# Mutating an antibody Fv against a Pseudomonas NIPSNAP family protein

Target, a NIPSNAP family protein from Pseudomonas: MITCHVRYIIDPYQLDAFERYARAWIPVVTKMGGQHHGYFLPAEGANNVAYCLFSFSSFADYERYRQETAVDPECVRLVEDASELKFIVSYERSFLRPLLG

Starting Fv, with each chain numbered sequentially: VH: EVQLQQSGAELVRPGALVKLSCKASGFDLKQDSIHWVKQRPEQGLEWIGRIYPLFEFTIYDPKFQGKASITADTSSNTAYLQLSSLTSEDTAVYYCARDVYRKGYFFIAYWGQGTSVTVSS VL: DIQMTQSPASLSVSVGETVTITCRASENVDNELAWYQQKQGKSPQLLVYAASNLADGVPSRFSGSGSGTQYSLKINSLQSEDFGNYYCQHNKKGRPVTFGGGTKLEIK

Folding the sequences together gives this model.
């Protein structure tokens, strides 16, 4: 099992847009065979940093997920609209081995 | 089948307000942007603006700031155009239109049938 | 806003002729350019998207070309059903959409 950690730098004045984007992605990950662990939004401290965690059984399954989202009209629209509205400034992906219990 | 069905013709007085509707079928309004376009009699097409219903975000041509208000109700799959402080210059046919994505590009492919608005005293 | 200058404003031609309509953008529009046909009393209909891609169901006598700031719509062997109004339109990401002023294509 592999966990994708995403650290987002977001526009703090467009947090509502980022929340709507995030909510749309949660069921997509699940539909495509992943387990979504949630988004974590600014509360105290930095007002422009958010995190996301989701897992797949393998890197092969993660690669398949990336290929499917690249051609899915709903996913393409999400990414394109995010790019136009610019509520995500940047992000970093890290791939981690989960340690559960 | 993708369709955009617009509300019926409006005959209104100067200074009034009108709200036009555009009901989408064959696709989920949240998944796309909806454009509104104005065409005065015997004249060309003018873009009013577009809405991204998922984000509740609207972009207007500067000429229509303060004149037009674009909204959407995703539960009824309907987009709206509200025009305020109507004058004879607002007499036109108003179209709603939908983008599609193909071959790496978004483009307007589907148009509603248009709604005629006539402003007369 | 990006200005779209369309020419000619009107054109009187005979069936069977070849016509070219041009559209010049005030800025590069990155091939985000479409062409529409509008017949009297009807909604616009898409002919070409992304500068050169023919929309489904559009006859092959229509073609689009161009890049950057200069774009053209060509109609080979004009048919009687091709008379009407033609508009170019850009959809450059992050910019308000604008249409060209239109070209009225009339039978000679």
């Amino acid at each position: 099992m592999i966990t994708c950690h995403v650290r987002y730098i977001i526009d703090p004045y467009q947090l509502d847009a980022f929340e709507r984007y995030a909510r749309a992605w949660i069921p997509v990950v699940t539909k495509m065979g992943g387990q979504h662990h949630g988004y974590f939004l600014p509360a105290e401290g930095a007002n422009n940093v958010a995190y996301c965690l989701f897992s797949f059984s393998s890197f092969a399954d993660y690669e398949r997920y990336r290929q499917e989202t690249a051609v899915d009209p709903e996913c393409v629209r999400l990414v394109e609209d995010a790019s136009e509205l610019k509520f995500i400034v940047s992000y970093e992906r890290s791939f981690l081995r989960p340690l559960l219990g | 089948e993708v369709q955009l069905q617009q509300s019926g013709a409006e005959l209104v007085r100067p200074g009034a307000l009108v709200k036009l509707s555009c009901k989408a079928s064959g696709f989920d309004l949240k998944q796309d942007s909806i454009h509104w376009v104005k065409q005065r009699p015997e004249q060309g097409l003018e873009w009013i603006g577009r809405i991204y219903p998922l984000f509740e975000f609207t972009i207007y041509d500067p000429k229509f700031q303060g004149k037009a208000s674009i909204t959407a109700d995703t539960s009824s799959n309907t987009a709206y155009l509200q025009l305020s402080s109507l004058t004879s210059e607002d007499t036109a046919v108003y179209y709603c239109a939908r983008d599609v994505y193909r071959k790496g590009y978004f483009f307007i492919a589907y148009w509603g049938q248009g709604t005629s608005v006539t402003v007369s005293s | 806003d990006i200005q779209m200058t369309q020419s000619p404003a009107s054109l009187s031609v005979s069936v069977g002729e070849t016509v070219t309509i041009t559209c010049r953008a005030s800025e590069n529009v990155d091939n985000e350019l479409a062409w529409y046909q509008q017949k009297q009393g009807k909604s616009p209909q898409l002919l070409v998207y992304a500068a050169s891609n023919l929309a489904d169901g559009v006859p092959s006598r229509f073609s689009g070309s161009g890049s950057g700031t200069q774009y053209s719509l060509k109609i080979n062997s004009l048919q009687s059903e091709d008379f009407g109004n033609y508009y170019c339109q850009h959809n450059k990401k992050g910019r308000p959409v604008t249409f060209g002023g239109g070209t009225k294509l009339e039978i000679k």

Every structure and binding outcome here came from computation, and nothing was measured.

## CDR-L3 and the heavy-chain contacts

The first design put histidine in place of H:Gln31, alanine in place of L:Lys93 and glycine in place of L:Pro96 (H: and L: mark the antibody's heavy and light chains; target residues have no prefix). The glutamine made a backbone hydrogen bond with Arg77, the lysine lay against Glu80 and hydrogen-bonded to Ser83, and the proline had no steady contact. This was a poorer predicted binder, with no reliable placement on the target. Removing a positive charge beside Glu80 may have contributed.

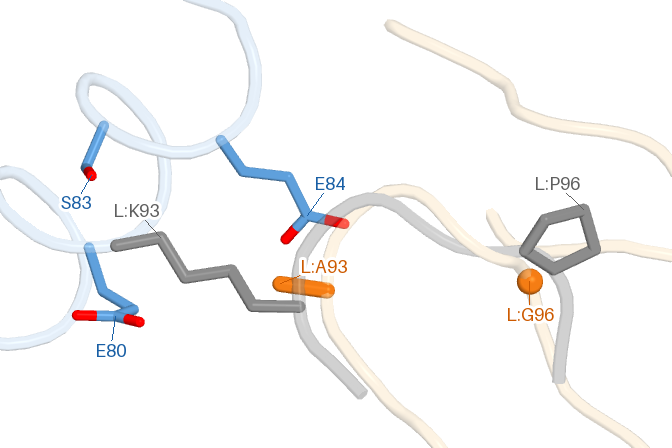
Alanine at L:93 and glycine at L:96 are overlaid near Glu80, Ser83 and Glu84, with old side chains gray, new ones orange and target residues blue. These views use one predicted model apiece and draw its polar contacts as dashes; the text goes by what most predictions agree on, which may be fewer bonds.

Next came glutamate in place of H:Phe55, tryptophan in place of H:Glu56 and aspartate in place of H:Phe106. H:Phe55 lay among Ala17, Tyr21, Asp81, Leu85 and Phe87, H:Glu56 formed a salt bridge with Arg20, and H:Phe106 covered Val76, Arg77 and Glu80. Predicted binding was about unchanged, and the parent sequence stayed. The pose had changed, however: H:Trp56 met Tyr62, Arg66, Tyr91, Arg93 and Phe95, while H:Glu55 met Val79, Ala82 and Ser83. That new aromatic contact may have offset costs such as H:Asp106 sitting near the like-charged Glu84.

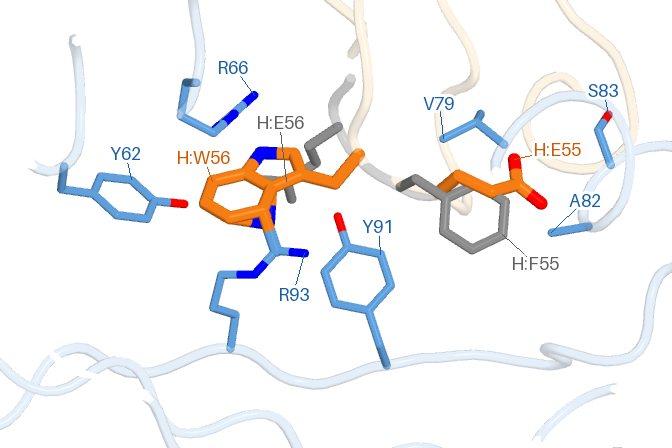
Glutamate at H:55 and tryptophan at H:56 appear with Tyr62, Arg66, Val79, Ala82, Ser83, Tyr91 and Arg93.

Valine in place of H:Tyr52 was paired with tyrosine in place of L:Lys93. H:Tyr52 had hydrogen-bonded to Glu84 and rested against it and Leu85, while the lysine met Glu80 and Ser83. The predicted loss was large, and the pose became uncertain. Valine probably lacked the ring's reach, and tyrosine offered Glu80 no opposite charge.

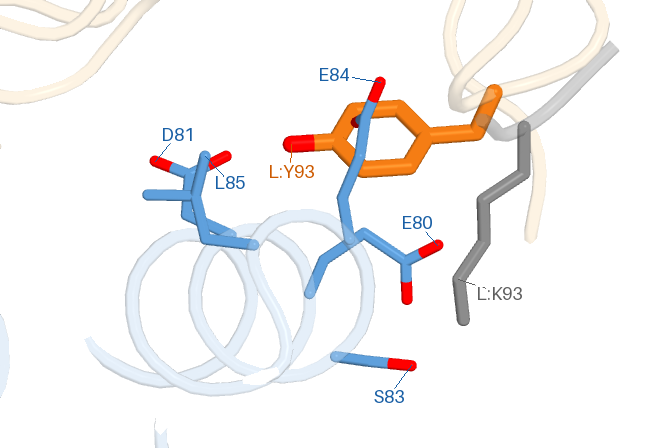
Tyrosine at L:93 is overlaid near Glu80, Asp81, Ser83, Glu84 and Leu85.

Aspartate in place of H:Glu56 shortened Arg20's salt-bridge partner, and glycine in place of L:Lys93 removed the side chain facing Glu80. The result was a far poorer predicted binder without a dependable pose. Either ionic attraction could have suffered.

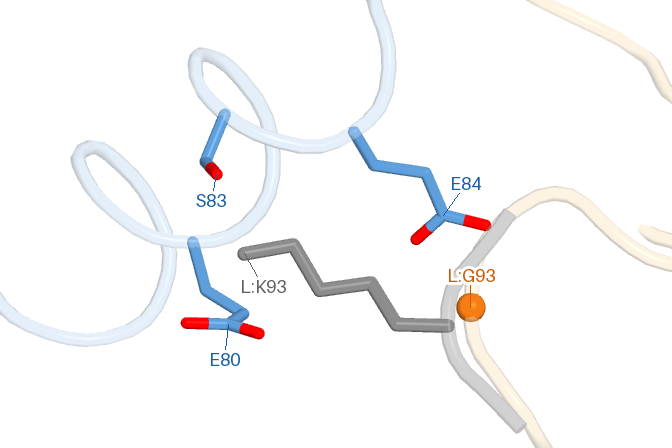
Glycine at L:93 is overlaid beside Glu80, Ser83 and Glu84.

## CDR-H2 and the target's helices

The fifth design had arginine in place of H:Leu54, which only grazed Arg20 and Leu78, and histidine in place of H:Phe57, which rested on Leu85. It was a better predicted binder and became the parent sequence. H:Arg54 lay along Ala24 and Leu78, made a backbone hydrogen bond with Arg20 and formed a salt bridge with Glu74. H:His57 kept the Leu85 contact, H:Phe55 gained Arg20, and H:Gln31 lost its bond to Arg77. Arginine plausibly suited the site because its long stem could cross nonpolar residues and still deliver a charge to an acid.

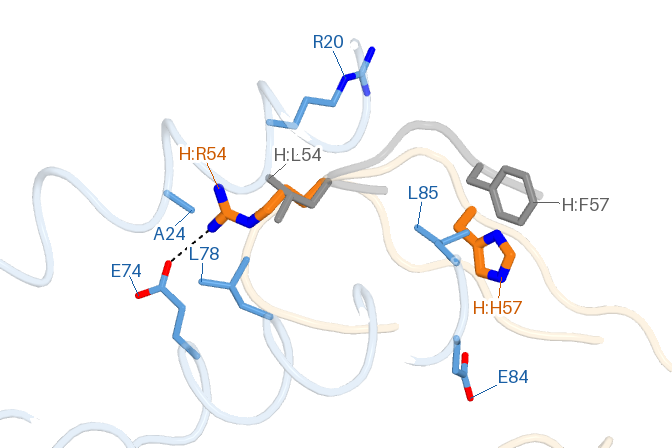
Arginine at H:54 and histidine at H:57 are shown with Arg20, Ala24, Glu74, Leu78, Glu84 and Leu85.

Phenylalanine in place of H:Tyr52, which now touched Asp81, came with lysine in place of H:Gly104, which had no steady contact. This brought a predicted gain, and both mutations were carried forward. H:Phe52 spread across Asp81, Glu84 and Leu85, although H:Arg50 came near the like-charged Arg77. Dropping the hydroxyl may have let the ring settle more closely. H:Lys104 found no steady partner, so its contribution was unclear.

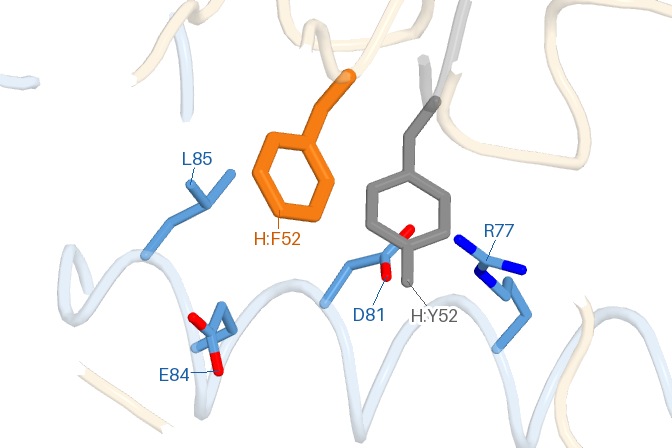
Phenylalanine at H:52 is shown with Arg77, Asp81, Glu84 and Leu85.

## Around Glu74, Arg77 and Glu80

Histidine in place of H:Gln31, now against Glu74, was combined with arginine in place of H:Asp32, which formed a salt bridge with Arg77. A predicted loss followed. H:His31 hydrogen-bonded to Glu74 and H:Arg32 formed a salt bridge with the same acid, while L:Lys93 lost its bond to Ser83. In this pose, the new pairings apparently did not repay the loss of an acid beside Arg77.

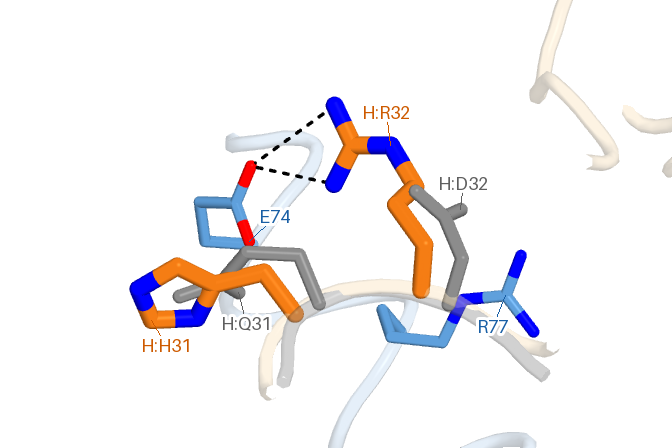
Histidine at H:31 and arginine at H:32 are shown with Glu74 and Arg77.

Another design put leucine in place of H:Arg54, isoleucine in place of H:Phe55 and leucine in place of H:Tyr101. The old residues touched, respectively, Arg20, Ala24 and Leu78; the patch around Tyr21 and Phe87; and Val76. It was a far poorer predicted binder. H:Leu54 met Glu74, Arg77 and Leu78, H:Ile55 only skimmed its patch, and H:Leu101 lay against Glu80. Despite new contacts elsewhere, Arg77 lost its bonds to H:Asp32 and H:Ser33, suggesting a less favorable seating of the heavy chain.

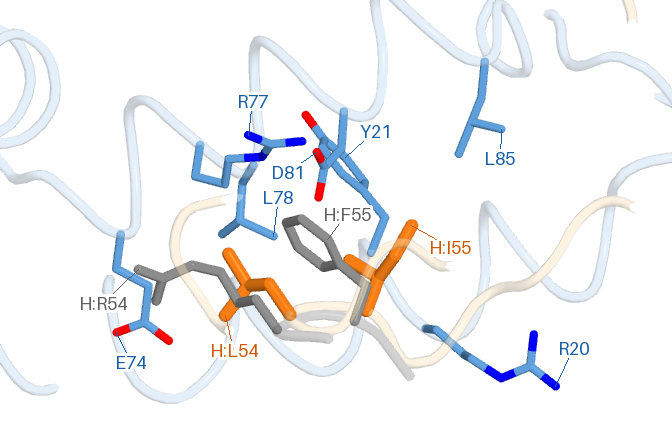
Isoleucine at H:55 and leucine at H:54 appear with Arg20, Tyr21, Glu74, Arg77, Leu78, Asp81 and Leu85.

Tyrosine in place of H:Ser33 and histidine in place of L:Lys93 changed residues that hydrogen-bonded to Arg77 and Ser83, respectively. The predicted loss was large, with no trustworthy pose. A bulky ring may have crowded Arg77, and the mostly neutral histidine may have been a weak substitute for lysine.

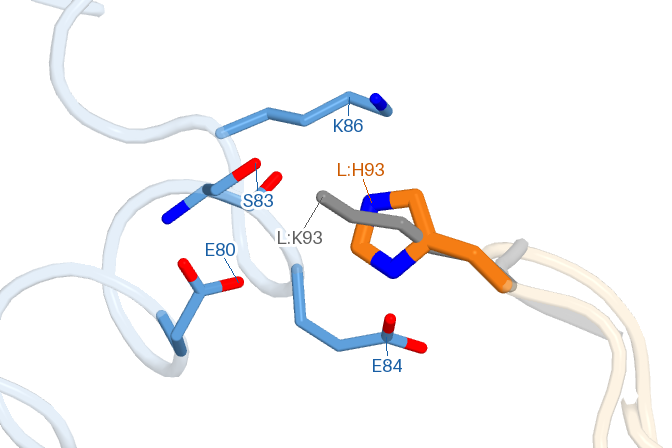
Histidine at L:93 is overlaid near Glu80, Ser83, Glu84 and Lys86.

The tenth design had histidine in place of H:Gln31, which touched Glu74, and arginine in place of L:Glu32, which had no steady partner. Predicted binding held level, and neither mutation was kept. L:Arg32 formed a salt bridge with Glu80, but H:His31 only brushed Glu74 and Arg77, and L:Lys93 lost its bond to Ser83. These changes may have cancelled out.

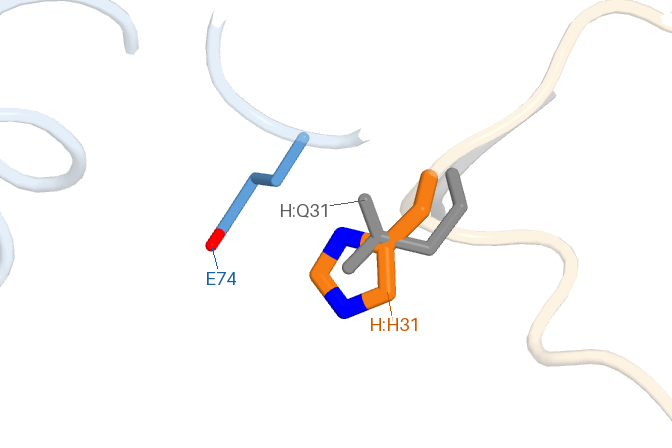
Histidine at H:31 is shown beside Glu74.

Tyrosine in place of H:Phe52 and leucine in place of H:Arg54 restored two starting residues. The ring had covered Asp81, Glu84 and Leu85, and the arginine had met Arg20, Ala24 and Leu78. This made a poorer predicted binder. H:Tyr52 hydrogen-bonded to Glu84 but left Leu85, H:Leu54 kept only the backbone bond with Arg20, and L:Lys93 lost its bond to Ser83. Reduced nonpolar contact probably outweighed the added hydrogen bond.

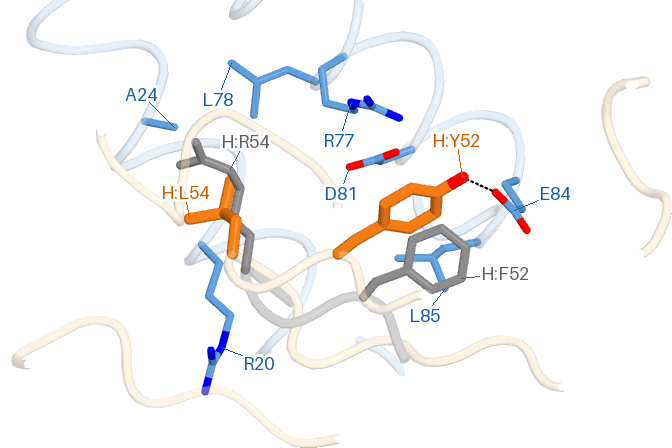
Tyrosine at H:52 and leucine at H:54 are shown with Arg20, Ala24, Arg77, Leu78, Asp81, Glu84 and Leu85.

## CDR-H3 and the neighboring loops

Histidine in place of H:Gln31, isoleucine in place of H:Phe55 and leucine in place of H:Tyr101 altered the contacts with Glu74, the Tyr21 patch and Val76, respectively. The predicted gain was large, making this the parent sequence. H:His31 hydrogen-bonded to Glu74, H:Ile55 lay against Arg20 with a backbone hydrogen bond, and H:Leu101 nestled against Val71, Pro73 and Val76. H:Arg50 gained a salt bridge with Asp81, H:Phe52 moved from Glu84 and Leu85 toward Arg77, and H:Asp32 lost its salt bridge.

The same isoleucine and leucine had appeared in the eighth design, which lacked both H:Arg54 and H:His31. Their value therefore seemed to depend on neighbors that could engage Glu74 and seat the leucine on its nonpolar patch.

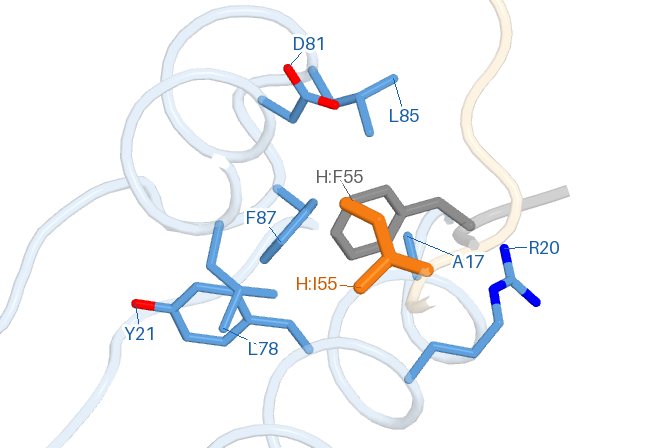
Isoleucine at H:55 is shown with Ala17, Arg20, Tyr21, Leu78, Asp81, Leu85 and Phe87.

Isoleucine in place of H:Leu101 came with tyrosine in place of H:Phe106. The leucine touched Val71, Pro73 and Val76, and the phenylalanine covered Pro73, Val76, Arg77 and Glu80. Though conservative, the pair gave a far poorer predicted binder that could not be placed reliably. A shifted branch or an added hydroxyl may have been too much for a close fit.

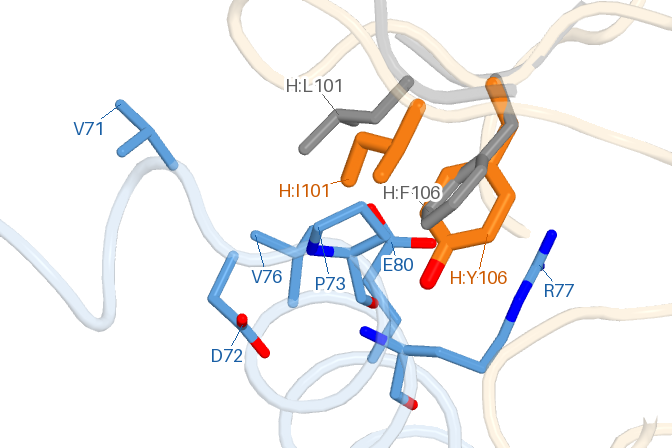
Tyrosine at H:106 and isoleucine at H:101 are overlaid near Val71, Asp72, Pro73, Val76, Arg77 and Glu80.

Leucine in place of H:Arg54, phenylalanine in place of H:His57 and tyrosine in place of H:Leu101 were all reversions. The arginine had bonded to Glu74 and the Arg23 backbone, the histidine to Asp81, and the leucine had covered the Val71 patch. A large predicted loss resulted, and the pose was uncertain. Neither leucine nor phenylalanine could make those polar bonds, a likely part of the cost.

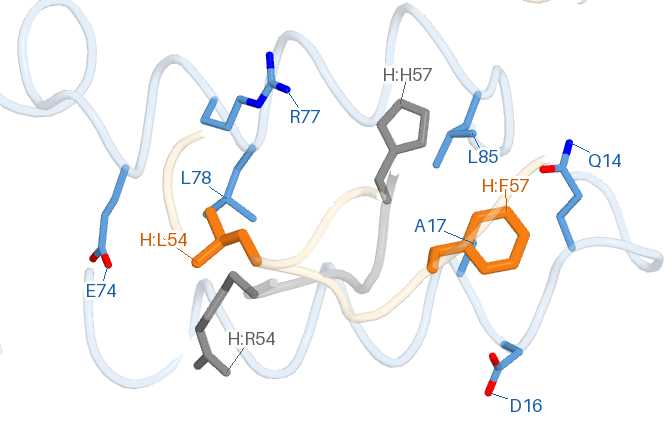
Leucine at H:54 and phenylalanine at H:57 appear with Gln14, Asp16, Ala17, Glu74, Arg77, Leu78 and Leu85.

Leucine in place of H:Ile55, phenylalanine in place of H:Ile59 and lysine in place of H:Leu101 changed residues that lay against Arg20, grazed Glu84 and covered the Val71 patch, respectively. This was a far poorer predicted binder, lacking a well-defined pose. A charge on the nonpolar patch was a plausible cause, though it was not tested alone.

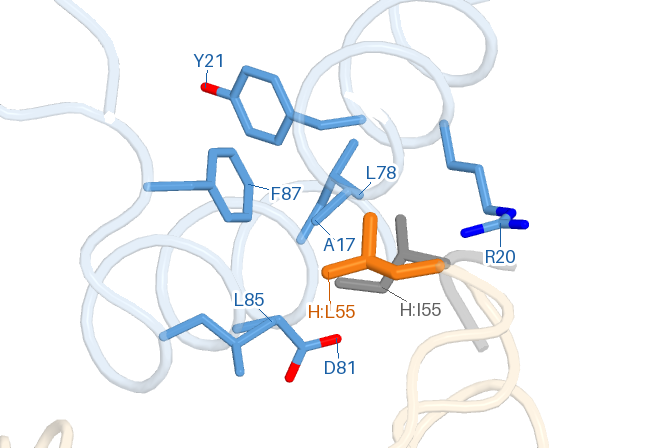
Leucine at H:55 is shown with Ala17, Arg20, Tyr21, Leu78, Asp81, Leu85 and Phe87.

Arginine in place of H:Asp32 and threonine in place of L:Pro96 changed residues with no steady contact in the parent sequence. Predicted binding was much the same, and the parent sequence stayed. H:Arg32 touched Pro73, while L:Thr96 remained unengaged. Unlike in the seventh design, the aspartate had no salt bridge to lose, which may explain the tolerance.

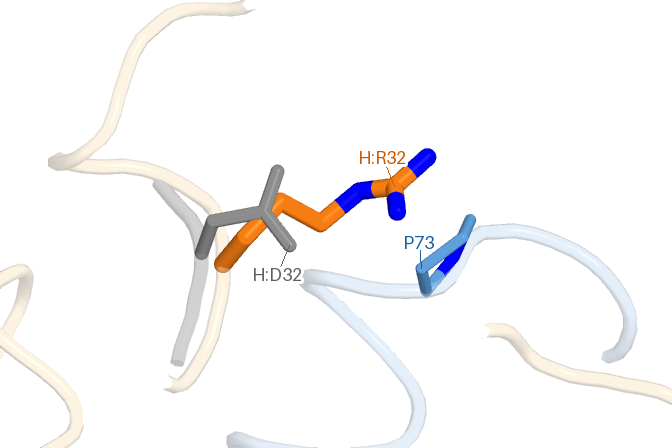
Arginine at H:32 is shown beside Pro73.

## What the target wants

The twelfth design was the best overall, a far better predicted binder than the start, with a confidently modelled interface.

Its sequence: VH: EVQLQQSGAELVRPGALVKLSCKASGFDLKHDSIHWVKQRPEQGLEWIGRIFPRIEHTIYDPKFQGKASITADTSSNTAYLQLSSLTSEDTAVYYCARDVLRKKYFFIAYWGQGTSVTVSS VL: DIQMTQSPASLSVSVGETVTITCRASENVDNELAWYQQKQGKSPQLLVYAASNLADGVPSRFSGSGSGTQYSLKINSLQSEDFGNYYCQHNKKGRPVTFGGGTKLEIK

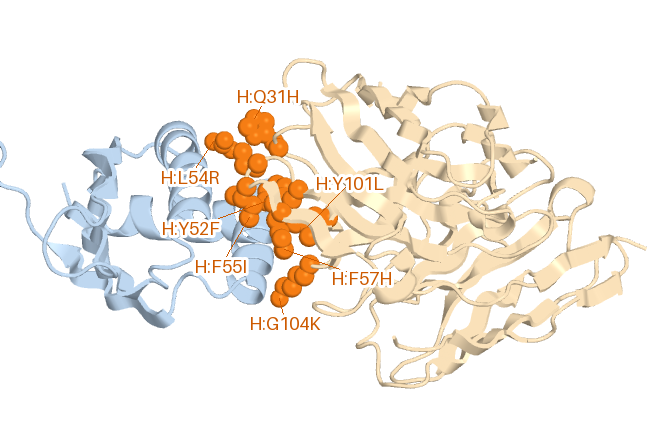
The final complex shows the target in pale blue, the binder in pale orange and side chains differing from the start as orange spheres.

The predictions favored polar partners along the target's charged helix: H:Arg54 and H:His31 for Glu74, H:Asp99 and H:Ser33 for Arg77, L:Lys93 for Glu80, and H:Arg50 and H:His57 for Asp81. They also favored closely fitted nonpolar side chains: H:Leu101 and H:Phe106 over Pro73 and Val76, H:Phe52 over Arg77 and Leu78, and H:Ile55, beside H:Glu56, against Arg20.

They disfavored every design that returned H:54 to leucine or replaced L:Lys93, along with those that added bulk at H:33 or disturbed H:Leu101 once it was seated. Because mutations always came in groups, these preferences applied to combinations more firmly than to any single residue.